The target is a DUF995 domain-containing protein from an unclassified member of the Hydrogenophilales, a bacterial order. The binder is a nanobody, and residues in both chains are numbered sequentially along the sequences shown. Everything reported here, structures and outcomes alike, is a model's prediction and not a laboratory measurement.

Target sequence: MKRLIMFCLLAISGSAWAASPLTTDQVKALIAGNSAAGFADALGKNYTAYYSPDGRLIQLLEGKPRRVGTWKITEDAQFCTKFPSESERCTKVVPAENGEYQRVKDDGMVTNTWKKFTKGNAYKY

Starting design: QVQLVESGGGLVQAGGSLRLSCVVSGSVSNVLYVGWYRQAPGKQRELVAAITIVGSTYYVDSVKGRFTISKDNAKKTVYLQMNSLKPEDTADYFCNLKYLNGRVRSVWGQGTQVTVSS

In its modelled pose, the starting design grips two neighbouring patches of the target. Its first two binding loops, CDR1 and CDR2, cover the target loop from D107 to V110. L32 rests on G108, Y33 on M109 and V110, and A50 on M109. T52, V54, S56 and Y58 gather around D107, with S56 and Y58 hydrogen bonding to it and Y58 also reaching K105. The third loop, CDR3, runs along the target strand from V94 to E97. There R103 lies over P95, A96 and E97, V104 pairs backbone to backbone with P95, and R105 forms a salt bridge with E97.

### Trial 1: I53N

I53 sits in CDR2 but has no steady contact with the target. What happens when this greasy side chain becomes a polar asparagine?

Predicted affinity is higher, and N53 joins the working design. The new residue makes no steady target contact either, so the contacts don't explain the gain. One possible reason is that a polar side chain is more at ease than a greasy one where no partner covers it.

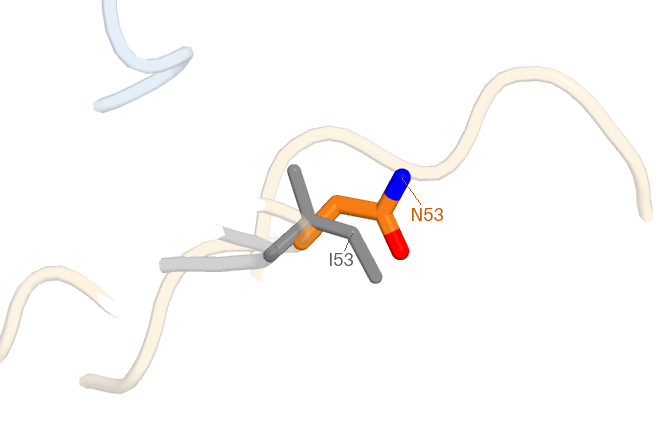
I53N in close-up, with the old side chain gray and the new one orange; target residues would be blue, but none is close enough to be drawn. In every panel, a dashed line is a polar contact in that particular model; the discussion ignores those that don't recur across predictions.

### Trial 2: Y58L

Y58, in CDR2, hydrogen bonds to the target's K105 and D107 and packs against D107 and M109. Can leucine, which is greasy and has no hydroxyl, take its place?

This variant scores below the working design, which stays as it was. L58 keeps the packing on M109 and adds A42, but both hydrogen bonds are gone. The likely reason is that leucine has nothing polar to offer K105 or D107.

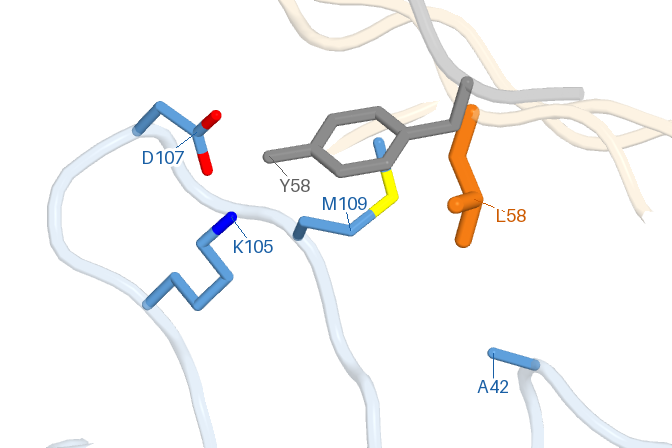
Y58L beside the target's A42, K105, D107 and M109.

### Trial 3: Y33N, V54K, R103I, V104I

Four swaps arrive together. Y33 packs on M109 and V110, and V54 on D107. R103 covers P95, A96 and E97 and hydrogen bonds to the backbone of A96, while V104 packs on V94, A96 and Q102 and pairs with P95 through its backbone. Does the set help?

It does: predicted affinity is higher, and all four swaps are carried forward. N33 now hydrogen bonds to the backbone of G108, and K54 to the backbone of D106 while packing on D107. I103 keeps its predecessor's packing, I104 pairs with E97 as well as P95, and the backbone of S106 also bonds to E97. A positive lysine beside the acidic D107 probably suits this spot, though no single swap can be credited.

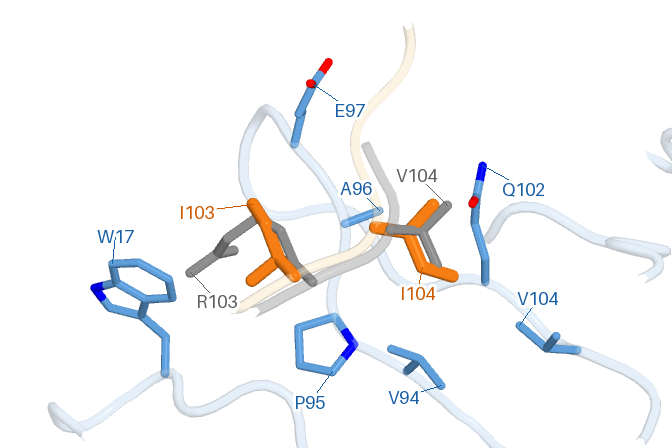
V104I and R103I against the target's W17, V94, P95, A96, E97, Q102 and V104.

### Trial 4: N33Y, Y58L, Y99R, R105I

Here N33, bonded to the backbone of G108, reverts to tyrosine. Y58 again gives way to leucine; it still bonds to K105 and D107 and packs on both, and on M109. Y99 has no steady contact, and R105 packs on E97. Where does this combination land?

Far below the working design, which is kept. Y33 returns to M109 and V110, L58 packs on A42 and M109, R99 finds no steady partner, and I105 still touches E97. Losing a positive charge next to the acidic E97 may contribute, but four swaps at once leave the blame unassigned.

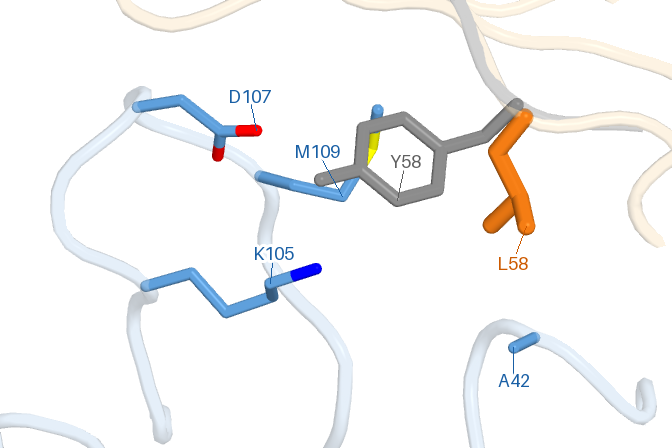
Y58L beside the target's A42, K105, D107 and M109, with N33Y, Y99R and R105I also present in the variant.

### Trial 5: L32Y, T52K, Y58F, S106H

L32 packs on G108. T52 hydrogen bonds to the backbone of D107 and packs on D107 and M109. Y58 holds K105 and D107, and S106 bonds to E97 through its backbone. Can all four be replaced by larger or differently polar groups?

Predicted affinity is much lower, and the working design stands. The model doesn't settle on a trustworthy placement, so no new contacts can be read. Phenylalanine does lack the hydroxyl of Y58, which may cost some of the polar grip, but the swaps can't be separated.

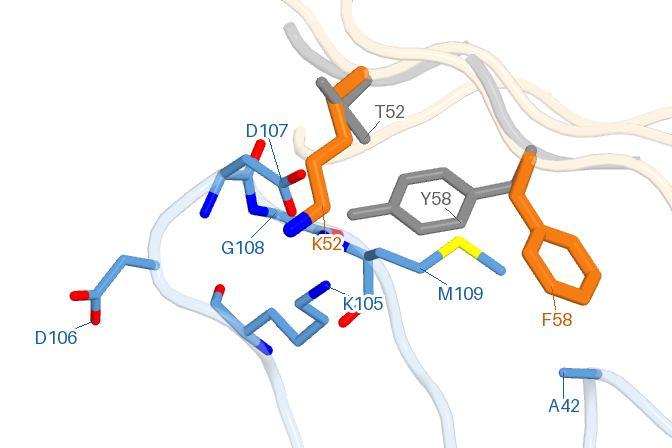
Y58F and T52K, with the variant laid onto the earlier design's pose, near the target's A42, K105, D106, D107, G108 and M109.

### Trial 6: V34M, I51W, Y58L

V34 and I51 have no steady target contact, while Y58 bonds to K105 and D107. What if the first two grow bulkier as Y58 becomes leucine?

The variant scores below the working design, so nothing is carried forward. M34 and W51 still find no steady contact, and L58 packs on A42 and M109. Elsewhere, the binder's Q44 gains F39 while K98 loses V110. The lost polar bonds at 58 are one plausible cost, but the contacts can't say what the other two swaps do.

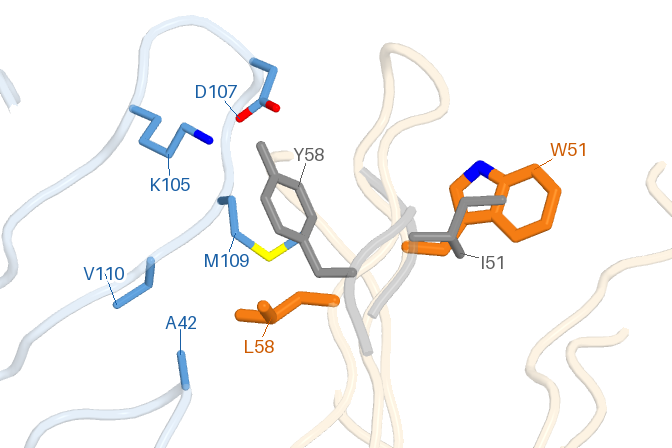
Y58L and I51W, shown with the target's A42, K105, D107, M109 and V110.

### Trial 7: T52S

T52 bonds to the backbone of D107 and packs on D107 and M109. Serine keeps the hydroxyl but drops a methyl group. Is that small trim harmless?

Predicted affinity is lower, and T52 stays. S52 keeps its bond to D107 but no longer packs on M109. Its neighbour Y58 also changes partners, giving up K105 and D107 for A42. The missing methyl probably leaves M109 less well covered.

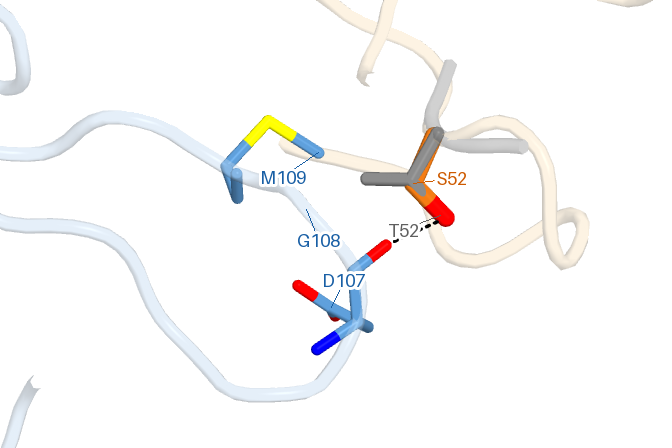
T52S beside the target's D107, G108 and M109.

### Trial 8: A50G, I103N, S106P

A50 packs on M109, I103 lies on P95, A96 and E97, and S106 bonds to E97 through its backbone. How do glycine, asparagine and proline fare in their places?

This one falls far short of the working design, which is unchanged. No reliable pose emerges, so the new contacts are unknown. Polar asparagine is probably a poorer match than isoleucine for P95 and A96, though the other two swaps may matter as much.

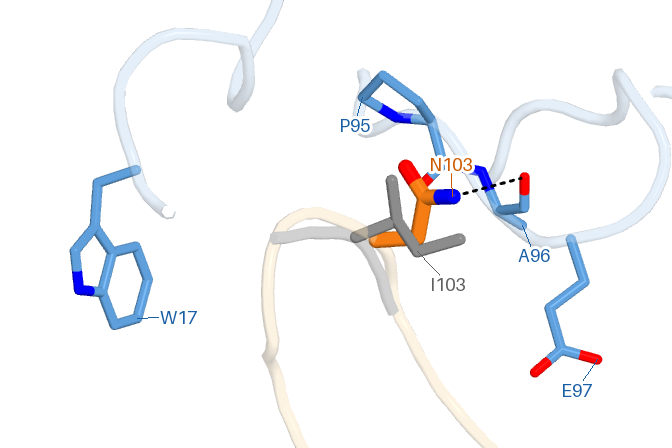
I103N facing the target's W17, P95, A96 and E97.

### Trial 9: N33R, T52S, R105T

N33 bonds to the backbone of G108, T52 to that of D107, and R105 packs on E97. Would a long positive side chain at 33 work alongside two small hydroxyl-bearing ones?

Predicted affinity is far lower, and none of the swaps is kept. R33 only grazes G108 and V110, and T105 has just a faint touch on E97. S52 holds D107 but loses M109, and Y58 again trades K105 and D107 for A42. Threonine is shorter than arginine and uncharged, which may explain the weaker hold on E97, but the causes remain mixed.

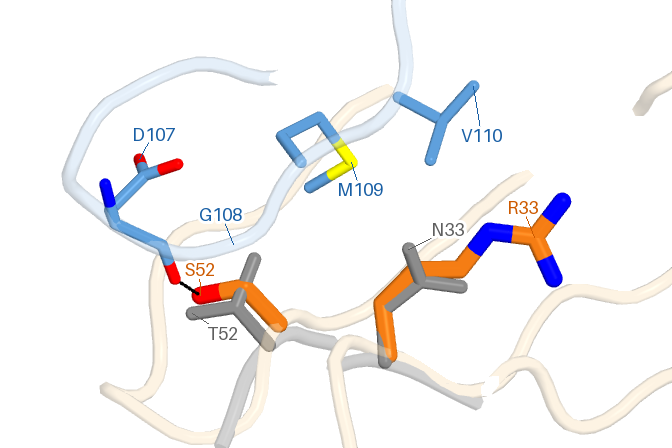
T52S and N33R near the target's D107, G108, M109 and V110.

### Trial 10: Y58L, G102L, I103P

Y58 holds K105 and D107, G102 has only a slight contact with A18 and A19, and I103 packs on P95, A96 and E97. Can leucine, leucine and proline do better?

The variant scores far below the working design, which remains. L102 now packs on A19, P103 keeps all three of its predecessor's partners, and L58 takes A42 and M109. T52 and K54 lose their hydrogen bonds to the D106 and D107 backbones. Those losses may matter, but the contacts don't clearly account for so large a drop.

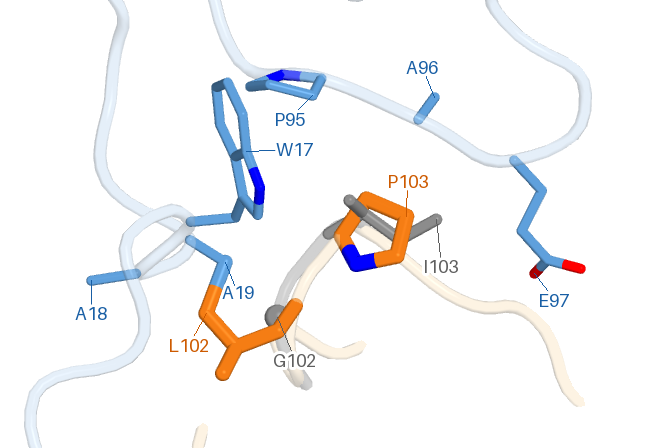
I103P and G102L against the target's W17, A18, A19, P95, A96 and E97.

### Trial 11: T52I, Y58R, G102P

T52 and Y58 both hydrogen bond around D107, and G102 lies lightly by A18 and A19. What follows from isoleucine, arginine and proline here?

Predicted affinity drops steeply, and the working design holds. The modelled pose is too uncertain to show new contacts. Isoleucine can't replace the hydrogen bond made by threonine's side chain, which may be part of the problem.

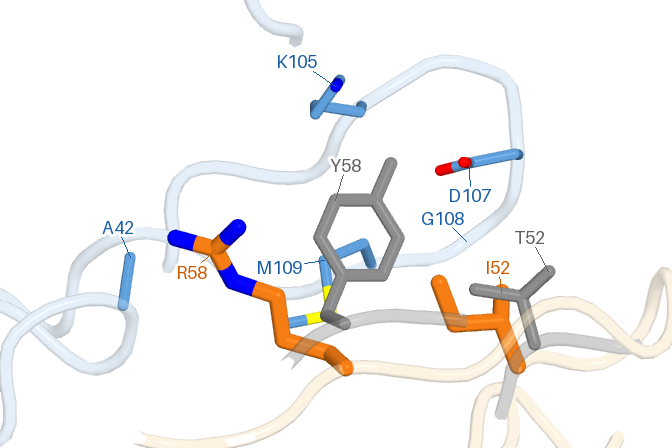
T52I and Y58R near the target's A42, K105, D107, G108 and M109.

### Trial 12: Y58L

This swap now stands alone in the current working design, where Y58 bonds to K105 and D107 and K54 reaches D106 and D107. Does the new setting alter its effect?

Predicted affinity is about level, so the working design keeps Y58. L58 packs on A42 and M109, and T52 gains G108, while T52 and K54 lose their bonds to the D107 and D106 backbones. Greasy packing seems roughly to offset the lost polar contacts. The same T52 and K54 losses appear in trial 10, so they are unlikely to explain its large drop by themselves.

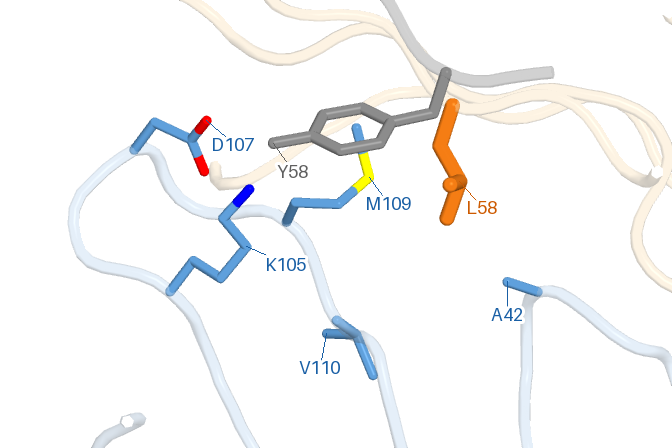
Y58L with the target's A42, K105, D107, M109 and V110.

### Trial 13: T52N, S56D, R105K, S106F

T52 and S56 both bond to D107, R105 packs on E97, and the backbone of S106 bonds to E97. Can this quartet be exchanged?

The result sits far below the working design, and nothing changes. The model gives no dependable pose. Placing acidic D56 near acidic D107 probably causes repulsion, though three other swaps share the suspicion.

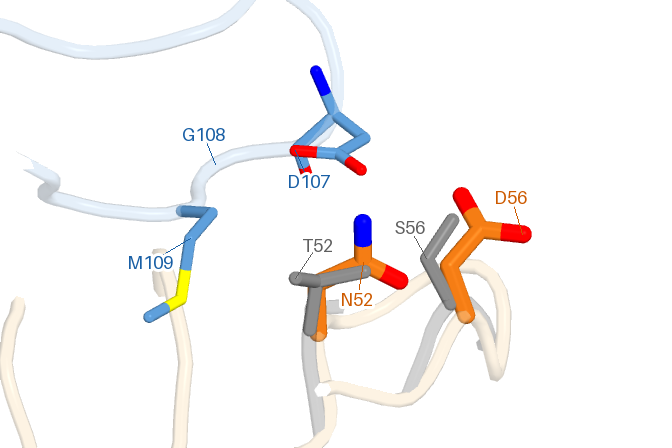
T52N and S56D, with the variant laid onto the earlier design's pose, near the target's D107, G108 and M109.

### Trial 14: T52I, G102K, I103L

T52 holds the backbone of D107, G102 lies by A18 and A19, and I103 covers P95, A96 and E97. Will isoleucine, lysine and leucine serve?

Predicted affinity is far lower, so all three originals stay. Again the placement is unreliable. The loss of threonine's hydroxyl is a possible cause, but the effects of K102 and L103 can't be told apart from it.

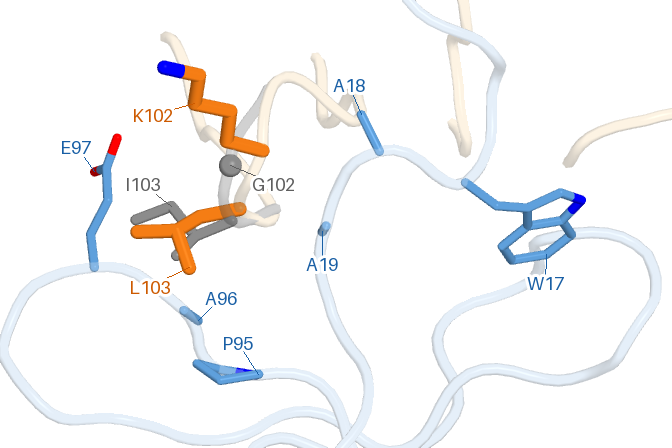
I103L and G102K facing the target's W17, A18, A19, P95, A96 and E97.

### Trial 15: Y58L, I103P, I104V

Besides Y58, this set alters two neighbours on the strand. I103 packs on P95, A96 and E97; I104 packs on V94, A96 and Q102 and pairs with the backbones of P95 and E97. Do proline and valine keep that hold?

The variant scores below the working design, which is retained. P103 loses E97, V104 loses Q102 and its pairing with E97, and S106 loses its backbone bond to E97. L58 makes its usual contacts with A42 and M109. Valine is smaller than isoleucine, which may explain the lost packing on Q102.

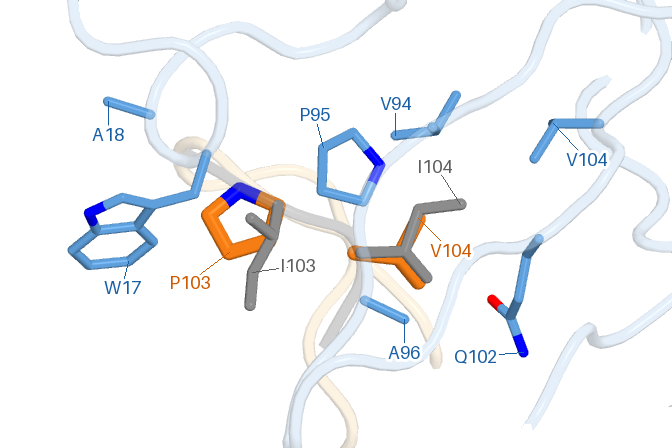
I104V and I103P along the target's W17, A18, V94, P95, A96, Q102 and V104.

### Trial 16: N33K

N33 bonds to the backbone of G108. How does a longer, positively charged lysine behave there on its own?

Predicted affinity is far lower, and N33 remains. K33 bonds to the backbone of V110 and packs on that residue instead of holding G108. Lysine's charge may sit poorly against greasy V110, but the contacts alone don't account for the size of the fall.

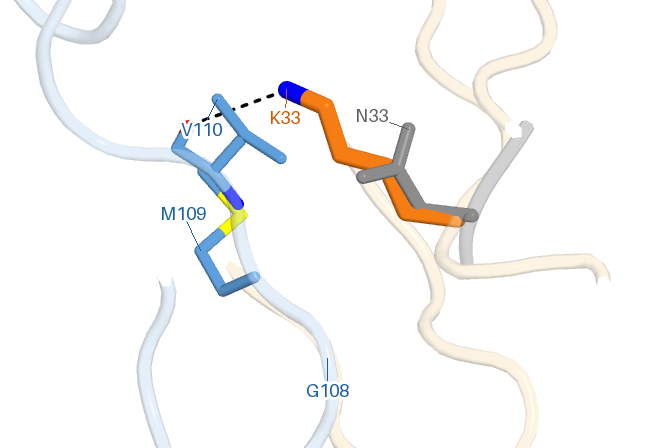
N33K beside the target's G108, M109 and V110.

### Trial 17: S106L

S106 bonds to E97 through its backbone, not its side chain. Does it matter, then, if the side chain becomes a leucine?

It appears to: predicted affinity is lower, and S106 stays. The backbone bond disappears, leaving L106 only a glancing contact with E97. The bulkier, greasy side chain probably fits less well beside this charged residue.

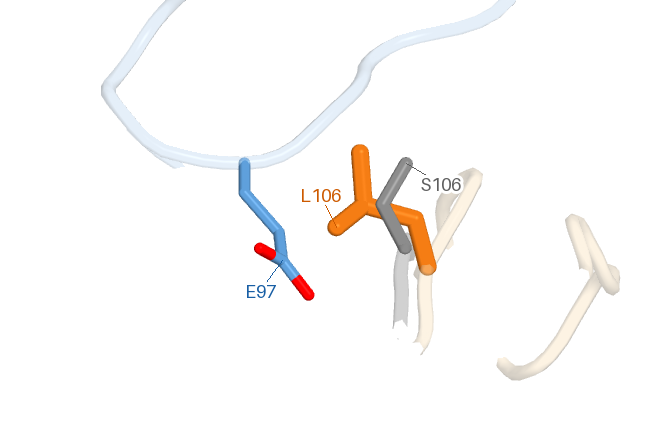
S106L beside the target's E97.

### Trial 18: I51W, T52S, Y58L

All three swaps have been seen before, but not as a set. I51 has no steady contact, T52 holds D107 and packs on M109, and Y58 bonds to K105 and D107. What do they do together?

Predicted affinity is higher, and all three enter the working design. S52 keeps its bond to the D107 backbone and packs on G108 and M109. L58 covers A42, M109 and T111, while W51 just brushes M109. Q44 and E46 gain F39, and D61 pairs with the backbone of A42. Broader greasy contact around A42 and M109 probably helps, but the gain belongs to the set.

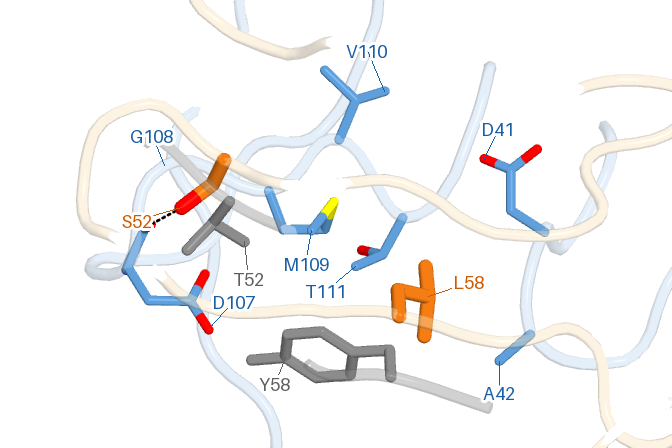
Y58L and T52S among the target's D41, A42, D107, G108, M109, V110 and T111.

### The final design

The last working design is the best overall, with predicted affinity far higher than the start's. It carries Y33N, I51W, T52S, I53N, V54K, Y58L, R103I and V104I.

Final design: QVQLVESGGGLVQAGGSLRLSCVVSGSVSNVLNVGWYRQAPGKQRELVAAWSNKGSTLYVDSVKGRFTISKDNAKKTVYLQMNSLKPEDTADYFCNLKYLNGIIRSVWGQGTQVTVSS

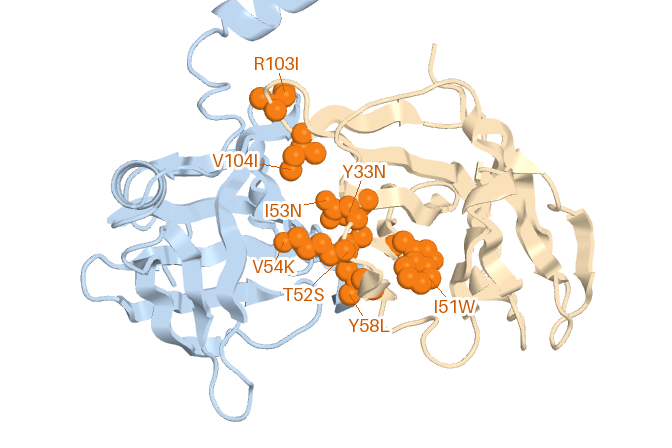
The whole final complex, with the target pale blue, the binder pale orange, and the side chains that differ from the start shown as orange spheres.

### What this target wants from a binder

The predictions favor a binder that treats the two patches differently. Along V94 to E97, they favor greasy, branched side chains: isoleucine at 103 and 104, with backbone pairing to P95 and E97. Asparagine, proline and leucine at 103 appear only in losing sets, so the warning against them is tentative. S106 is best left alone, since leucine there lowers the prediction by itself.

Around D106 to V110, small polar groups do well. N33 and S56 hydrogen bond to this loop, and K54 adds a positive charge near D107. Lysine at 33 is strongly disfavored on its own, and an acid at 56 is a doubtful choice beside D107. Position 52 favors a small side chain with a hydroxyl. Serine is worse than threonine alone, yet belongs to the best set, beside W51 and L58.

Position 58 teaches that context counts. Leucine there is worse in the starting framework, about level later, and part of a winning trio at the end, where it covers A42, M109 and T111. Changes at G102 and R105 occur only in sets that fall far behind, so keeping both is the cautious choice, although R105 has no steady contact in the final model.